Target, the ARS-binding protein 1 N-terminal domain-containing protein from Phytophthora: MGRWLTIENKRELIDKSAAEPGMTHSELARWSKRAFRLRKAPARNTVSDILKNASTIKKPEYGEGKRRKPLKERRLP

Starting nanobody: QVQLQESGGGLVQAGGSLRLSCTVSGRLDGYDTLGWFRQAAGKGREFVAAMTVGYGSTYHTDSVKGRFTISKDSAKNTMYLQMNSLKPEDTAVYYCAHVGYPAGYVDDSDYDNWGQGTQVTVSS

Folding the sequences together gives this model.
């Protein structure tokens, strides 16, 4: 049973990556599994997408309106 | 939007030192990544060092660890690469690079903005 990454999880992932520039996105994916107690590590490109949107995700207003099941949160443009 | 310009390259004897500068114009966010890459004649571009803007965390490739140091002067919006104990194999064009998010440090395809490069030549 998989869990969705929460907004808080995404923000923690962004902070971890910024604090540890030596970690690859694949290494961050494996770290995320343990840190967020996921059944499976997220895909590397999911991690890359989150990081590419760091400035948006870290804005206080991100997720305003309590989105429960976002359909496109993980898509790249 | 972000523009980069390297300076400080030149000719130096083996064992010598150089400091490269990368002046950044445009706005940097704390999650941005700044990096140094190099390309020797006839070779692919390889990673040298990177840092995050806000955290100031740094990472250096193994072949330069202990000899090269990446740093940034926040007041001047300038990144540096201090290169000590230079070897002939350090001869290359050095590029500074930028991307607006935390990058996987070694992958040059993650970086969006590049300087023009500065030649470093280390004579034996």
């Amino acid at each position: 049973m998989g869990r969705w990454l929460t907004i808080e999880n995404k923000r923690e992932l962004i902070d971890k990556s910024a604090a540890e520039p030596g970690m690859t996105h694949s290494e961050l994916a494996r770290w995320s599994k343990r840190a967020f107690r996921l059944r499976k590590a997220p895909a590397r490109n999911t991690v890359s997408d989150i990081l590419k949107n760091a400035s948006t995700i870290k804005k206080p207003e991100y997720g305003e309106g309590k989105r429960r099941k976002p359909l496109k949160e993980r898509r790249l443009p | 939007q972000v523009q980069l310009q390297e300076s400080g390259g030149g000719l130096v004897q083996a064992g010598g030192s150089l400091r490269l500068s990368c002046t950044v114009s445009g706005r940097l966010d704390g999650y941005d990544t700044l990096g140094w890459f190099r390309q020797a004649a006839g070779k692919g571009r390889e990673f040298v060092a990177a840092m995050t803007v806000g955290y100031g965390s740094t990472y250096h490739t193994d072949s330069v660890k202990g000899r090269f140091t990446i740093s940034k002067d926040s007041a001047k919006n300038t990144m540096y690469l201090q290169m000590n104990s230079l070897k002939p194999e350090d001869t290359a064009v050095y590029y500074c690079a930028h991307v607006g998010y935390p990058a996987g440090y070694v992958d040059d395809s993650d970086y969006d903005n590049w300087g023009q490069g500065t030649q470093v030549t280390v004579s034996s």

The target's site combines helical residues (Ile14, Asp15, Ser17, Ala18, Ala19, His25, Arg44, Leu51, Lys52, Ala54, Ser55 and Lys58) with a loop from Glu20 to Thr24. Numbering is sequential along each chain, not by an antibody scheme. Every structure and effect reported here comes from computation rather than measurement. Each trial makes substitutions in the parent sequence, the best nanobody up to that point.

## Trial 1

What does Tyr101→Glu + Ala103→Val do in CDR3?

Result: The variant underperforms in silico, with no reliable pose. In the parent, Tyr101 rests against target Leu51 and Lys52, while Ala103 grazes target His25. Glutamate may replace the ring's nonpolar surface poorly, but valine could also be responsible. Neither is kept.

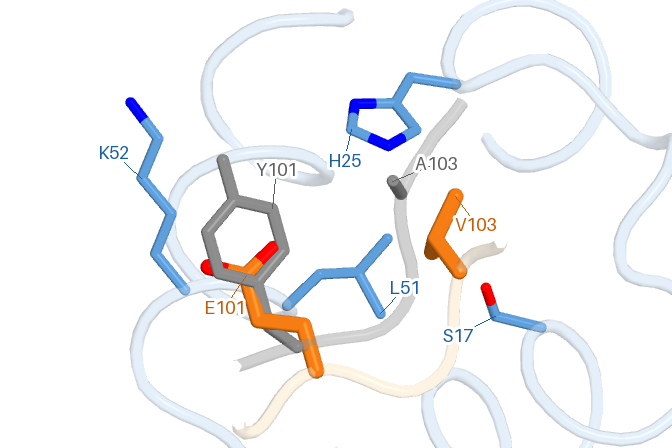
Tyr101→Glu + Ala103→Val near target His25, Leu51 and Lys52, with old side chains gray, new ones orange and target residues blue. The close-ups each come from a single predicted structure, whose polar contacts are dashed; some don't hold up in repeat predictions, and the text doesn't count them.

## Trial 2

How does Tyr31→Gln + Gly104→Ser fare?

Result: The pair is predicted to impair binding and is dropped. The model cannot place the variant confidently. Tyr31, in CDR1, normally packs against target Ile14, Ala18, Ala54 and Lys58 and hydrogen-bonds to Asp15 and Lys58, a broad role glutamine probably cannot fill. Serine's effect on the backbone bond from Gly104 to target His25 is unknown.

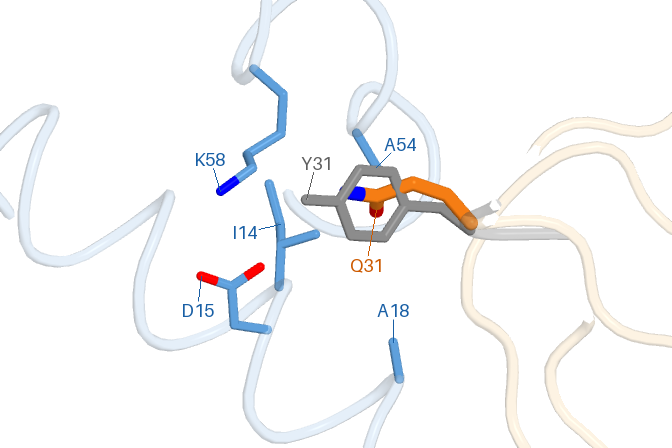
Tyr31→Gln laid onto the parent's pose, near target Ile14, Asp15, Ala18, Ala54 and Lys58.

## Trial 3

What follows from Tyr59→Gln + Gly104→Leu?

Result: This variant underperforms in silico and is set aside. Its pose is uncertain. It gives up the CDR2 ring lying on target Pro21 and Gly22 and adds nonpolar bulk near target His25; either might explain the loss.

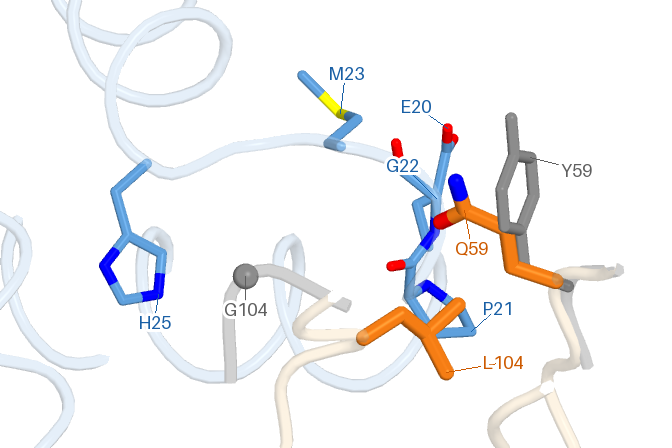
Tyr59→Gln + Gly104→Leu laid onto the parent's pose, near target Glu20 to Met23 and His25.

## Trial 4

What happens with Tyr105→Arg in CDR3?

Result: It is predicted to improve binding greatly and enters the parent sequence. Tyrosine only packs against target Pro21. Arginine forms a salt bridge with target Glu27, hydrogen-bonds to the Gly22 backbone and packs against Gly22 and Thr24, while its own backbone bonds to that of Pro21. A long, charged hydrogen-bond donor appears to suit this loop's exposed polar groups.

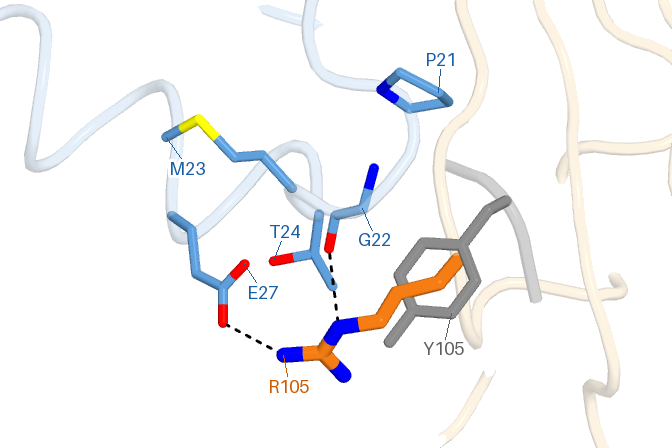
Tyr105→Arg beside target Pro21 to Thr24 and Glu27.

## Trial 5

How does CDR2 respond to Ser57→Trp?

Result: The variant underperforms by a wide margin in silico and is discarded. No dependable pose emerges. Serine sits against target Ala19 and Pro21 and hydrogen-bonds to the Ala19 backbone, so tryptophan probably crowds a snug spot while removing a useful hydroxyl.

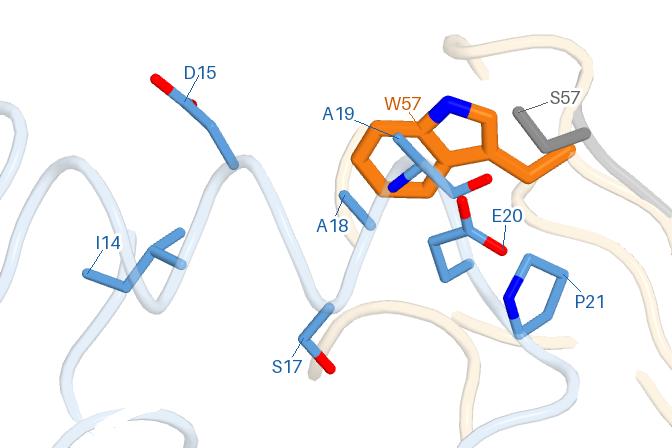
Ser57→Trp laid onto the parent's pose, near target Ile14, Asp15 and Ser17 to Pro21.

## Trial 6

What is the effect of Pro102→Met in CDR3?

Result: Predicted binding is impaired, so proline stays. Methionine retains packing on target Ser17 and Ala18 and the backbone bond to His25, but trades Leu51 for Ile14. The binder's Tyr101 also leaves Leu51, while its Ser57 gains a bond to the Ala18 backbone. In this parent, the new contacts apparently do not make up for the lost packing or proline's rigidity.

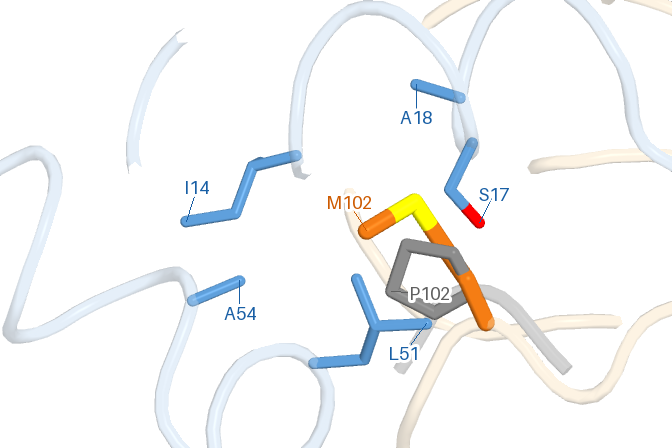
Pro102→Met among target Ile14, Ser17, Ala18, Leu51 and Ala54.

## Trial 7

And Pro102→Gly?

Result: A large impairment of binding is predicted, and the parent stands. The variant has no trustworthy pose. Glycine offers no side chain to target Ser17, Ala18 or Leu51 and probably loosens CDR3.

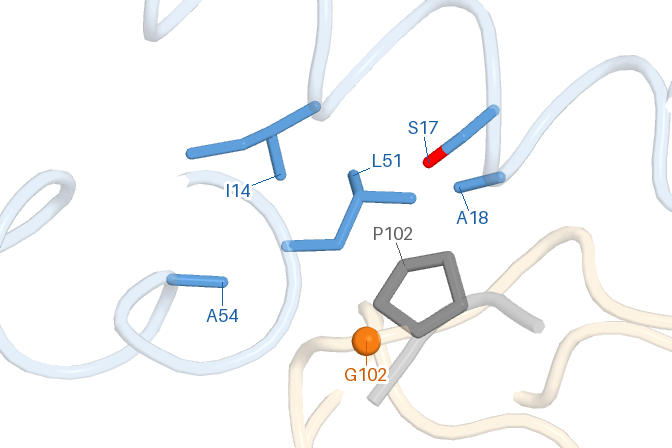
Pro102→Gly among target Ile14, Ser17, Ala18, Leu51 and Ala54.

## Trial 8

What comes of Gly104→Asp + Asp110→Gln?

Result: The pair outperforms the parent in silico and is carried forward. Where glycine only brushes target Pro21 and Met23, Asp104 packs against Thr24 and His25 and hydrogen-bonds with His25 through backbone atoms. Gln110 gives up a salt bridge to target Arg44 and merely grazes His25.

The binder's Arg105 exchanges its bond to target Gly22 for bonds to Ser17, its Ser57 switches from the Ala19 backbone to that of Ala18, and its Pro102 leaves Ala18. Asp104's contacts plausibly drive the gain, though this trial cannot separate the two substitutions.

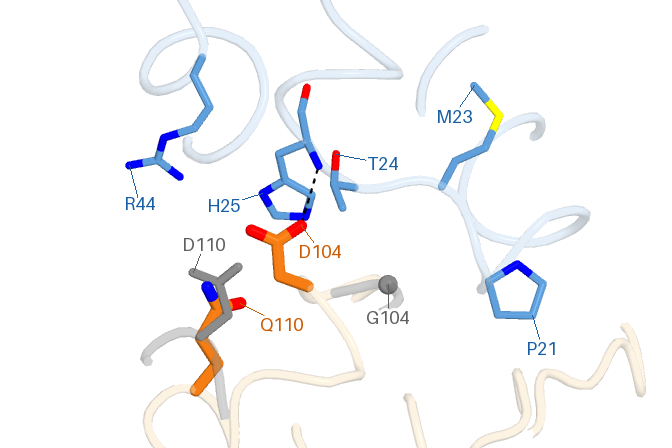
Gly104→Asp + Asp110→Gln near target Pro21, Met23, Thr24, His25 and Arg44.

## Trial 9

How does Pro102→Met + Ala103→Pro perform?

Result: Binding is predicted to improve, and both join the parent sequence. Met102 packs against target Ile14, Ser17 and Ala18 in place of Ser17 and Leu51. Pro103, like alanine, hardly meets target His25. The binder's Tyr31 adds packing on target Ser55, while its Asp104 loses a backbone bond to His25.

Methionine alone underperformed in trial 6. The neighbouring proline may restore loop rigidity, but positions 104 and 110 have also changed since then.

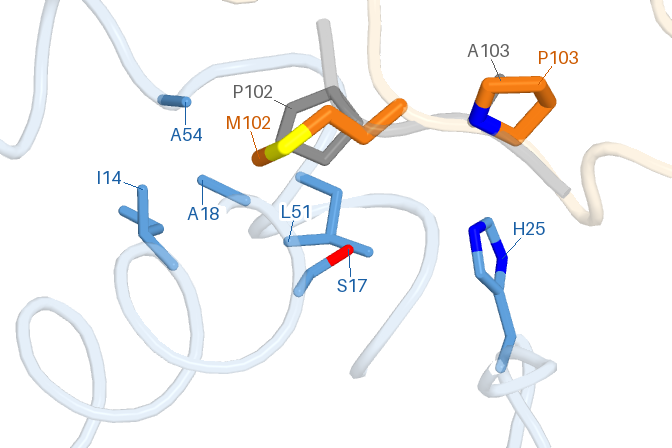
Pro102→Met + Ala103→Pro near target Ile14, Ser17, Ala18, His25, Leu51 and Ala54.

## Trial 10

What does the reversion Asp104→Gly do?

Result: It underperforms sharply in silico, so aspartate remains. In this parent, Asp104 packs against target Thr24 and His25, bonds to the His25 backbone and forms a salt bridge with Arg44. Glycine only skims Pro21. The binder's Met102 also loses target Ile14, and its Arg105 loses Ser17, suggesting that aspartate helps position the whole loop.

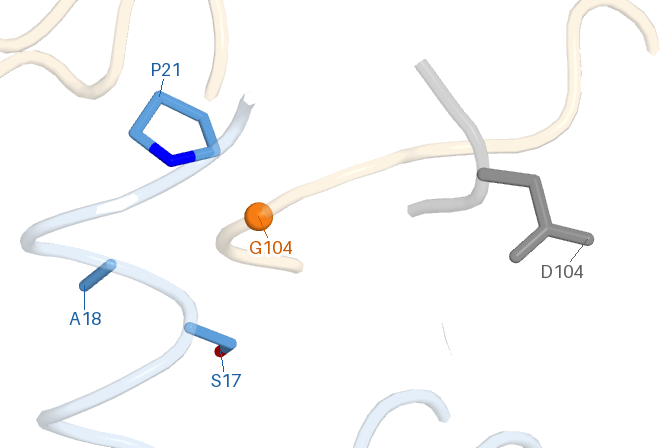
Asp104→Gly with the parent laid onto the new pose, near target Ser17, Ala18 and Pro21.

## Trial 11

What about Tyr31→Lys + Asp104→Glu?

Result: The pair is predicted to impair binding severely and is not retained. The pose is unresolved. Lysine removes the ring and may put a positive charge near target Lys58. Glutamate keeps aspartate's charge but may be too long for the spot by target His25 and Arg44.

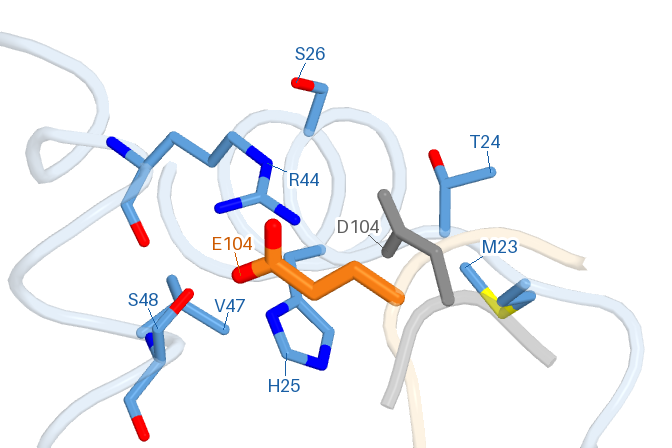
Asp104→Glu laid onto the parent's pose, near target Met23 to Ser26, Arg44, Val47 and Ser48.

## Trial 12

How does Asp29→Pro + Tyr59→Leu compare with the parent?

Result: It underperforms heavily in silico and goes no further. No convincing pose is found. Proline cannot reproduce Asp29's side-chain hydrogen bonding, which may cost the link to target Ser55, and it may bend CDR1. Leucine lacks the flat ring covering target Pro21 and Gly22.

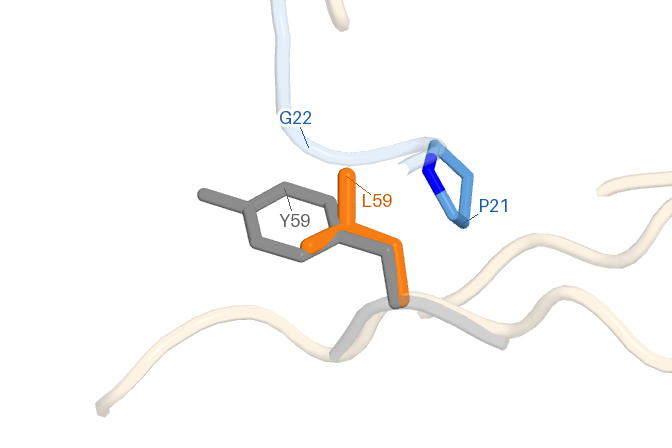
Tyr59→Leu laid onto the parent's pose, beside target Pro21 and Gly22.

## Trial 13

What changes with Thr52→Met + Tyr101→Asp?

Result: Predicted binding is much impaired, and the parent is unchanged. The binder's Met52 packs against target Ala18 as threonine does, and its Met102 gains Leu51. Asp101, however, makes only glancing contact with target Lys52 and Arg75, whereas tyrosine packs against Lys52. Nearby opposite charges seem not to replace that packing, although Met52 may contribute to the loss.

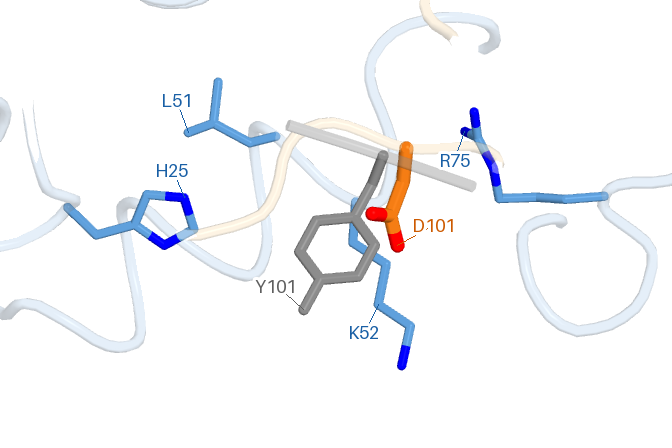
Tyr101→Asp near target His25, Leu51, Lys52 and Arg75.

## Trial 14

What is the effect of reverting Met102→Pro + Gln110→Asp?

Result: The variant underperforms markedly in silico and is rejected. Proline trades target Ile14 for Leu51, and Asp110 does not recover its salt bridge to target Arg44, which Asp104 engages in the parent. The binder's Ser57 and Arg105 lose bonds to target Ala18 and Ser17, respectively. Its Tyr31 leaves target Ser55 but regains bonds to Asp15 and Lys58, and its Tyr55 adds packing on Asp15. These mixed changes do not clearly explain so large a drop.

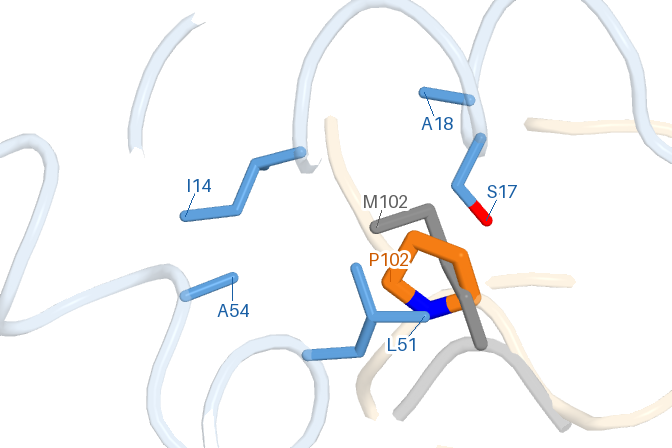
Met102→Pro among target Ile14, Ser17, Ala18, Leu51 and Ala54.

## Trial 15

What does Ser57→Leu + Pro103→Leu bring?

Result: The prediction is for greatly impaired binding, so neither is adopted. The variant cannot be placed with confidence. Leu57 lacks the hydroxyl that bonds to the target's Ala18 backbone and may crowd Ala19 and Pro21. Position 103 makes little contact, so any cost there may lie in loop shape.

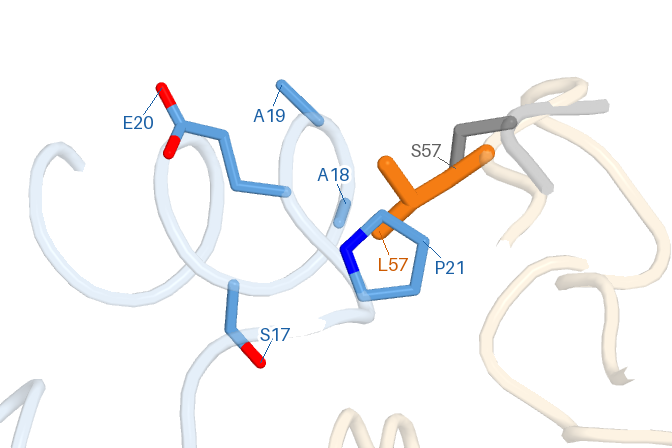
Ser57→Leu laid onto the parent's pose, near target Ser17 to Pro21.

## Trial 16

How does Tyr31→Gln + Pro103→Asn fare?

Result: It underperforms substantially in silico and is not kept. The pose shifts, and neither new residue holds a consistent target contact. The binder's Thr52, Tyr55 and Ser57 lose contacts with target Ala18, Asp15 and Ala19, respectively. Removing Tyr31's broad packing is a plausible cause, though a looser CDR3 could contribute.

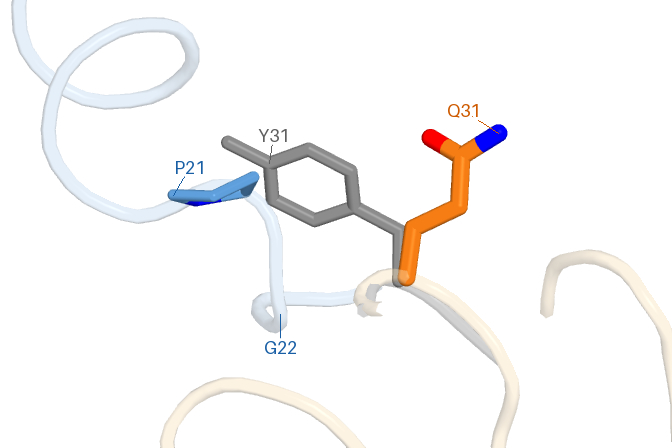
Tyr31→Gln with the parent laid onto the new pose, showing target Pro21 and Gly22.

## The final design

The best design overall comes from trial 9 and carries Pro102→Met + Ala103→Pro + Gly104→Asp + Tyr105→Arg + Asp110→Gln. It far outperforms the starting nanobody in silico, and its interface is modelled with confidence.

Final sequence: QVQLQESGGGLVQAGGSLRLSCTVSGRLDGYDTLGWFRQAAGKGREFVAAMTVGYGSTYHTDSVKGRFTISKDSAKNTMYLQMNSLKPEDTAVYYCAHVGYMPDRVDDSQYDNWGQGTQVTVSS

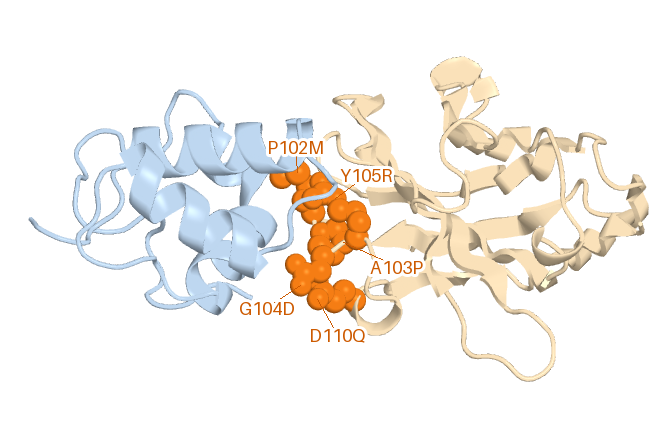
The whole final complex, with the target pale blue, the binder pale orange and side chains that differ from the start as orange spheres.

## What this target wants

The predictions favor a CDR3 that combines polar anchors with nonpolar packing. Single substitutions support Asp104, facing target Thr24, His25 and Arg44, and Arg105, which ends up bonded to target Ser17 and packed against Pro21. Position 102 appears to need a nonpolar side chain against the helix carrying target Ile14, Ser17 and Ala18. Methionine is favored there only in the company of Pro103, Asp104 and Gln110.

Around this core, the predictions favor a small hydroxyl at binder position 57 and aromatic rings at 31 (across target Ile14, Ala18, Ala54, Ser55 and Lys58), 59 (on Pro21 and Gly22) and 101 (on Lys52). The case for the rings is less direct, since each was replaced only alongside another substitution. The binder's Asp29, Thr52 and Tyr55 complete the interface, meeting target Ser55, Ala18 and Asp15, respectively.

The predictions argue against bulk at 57, glycine at 102 or 104, and trading the interface tyrosines for charged or smaller side chains.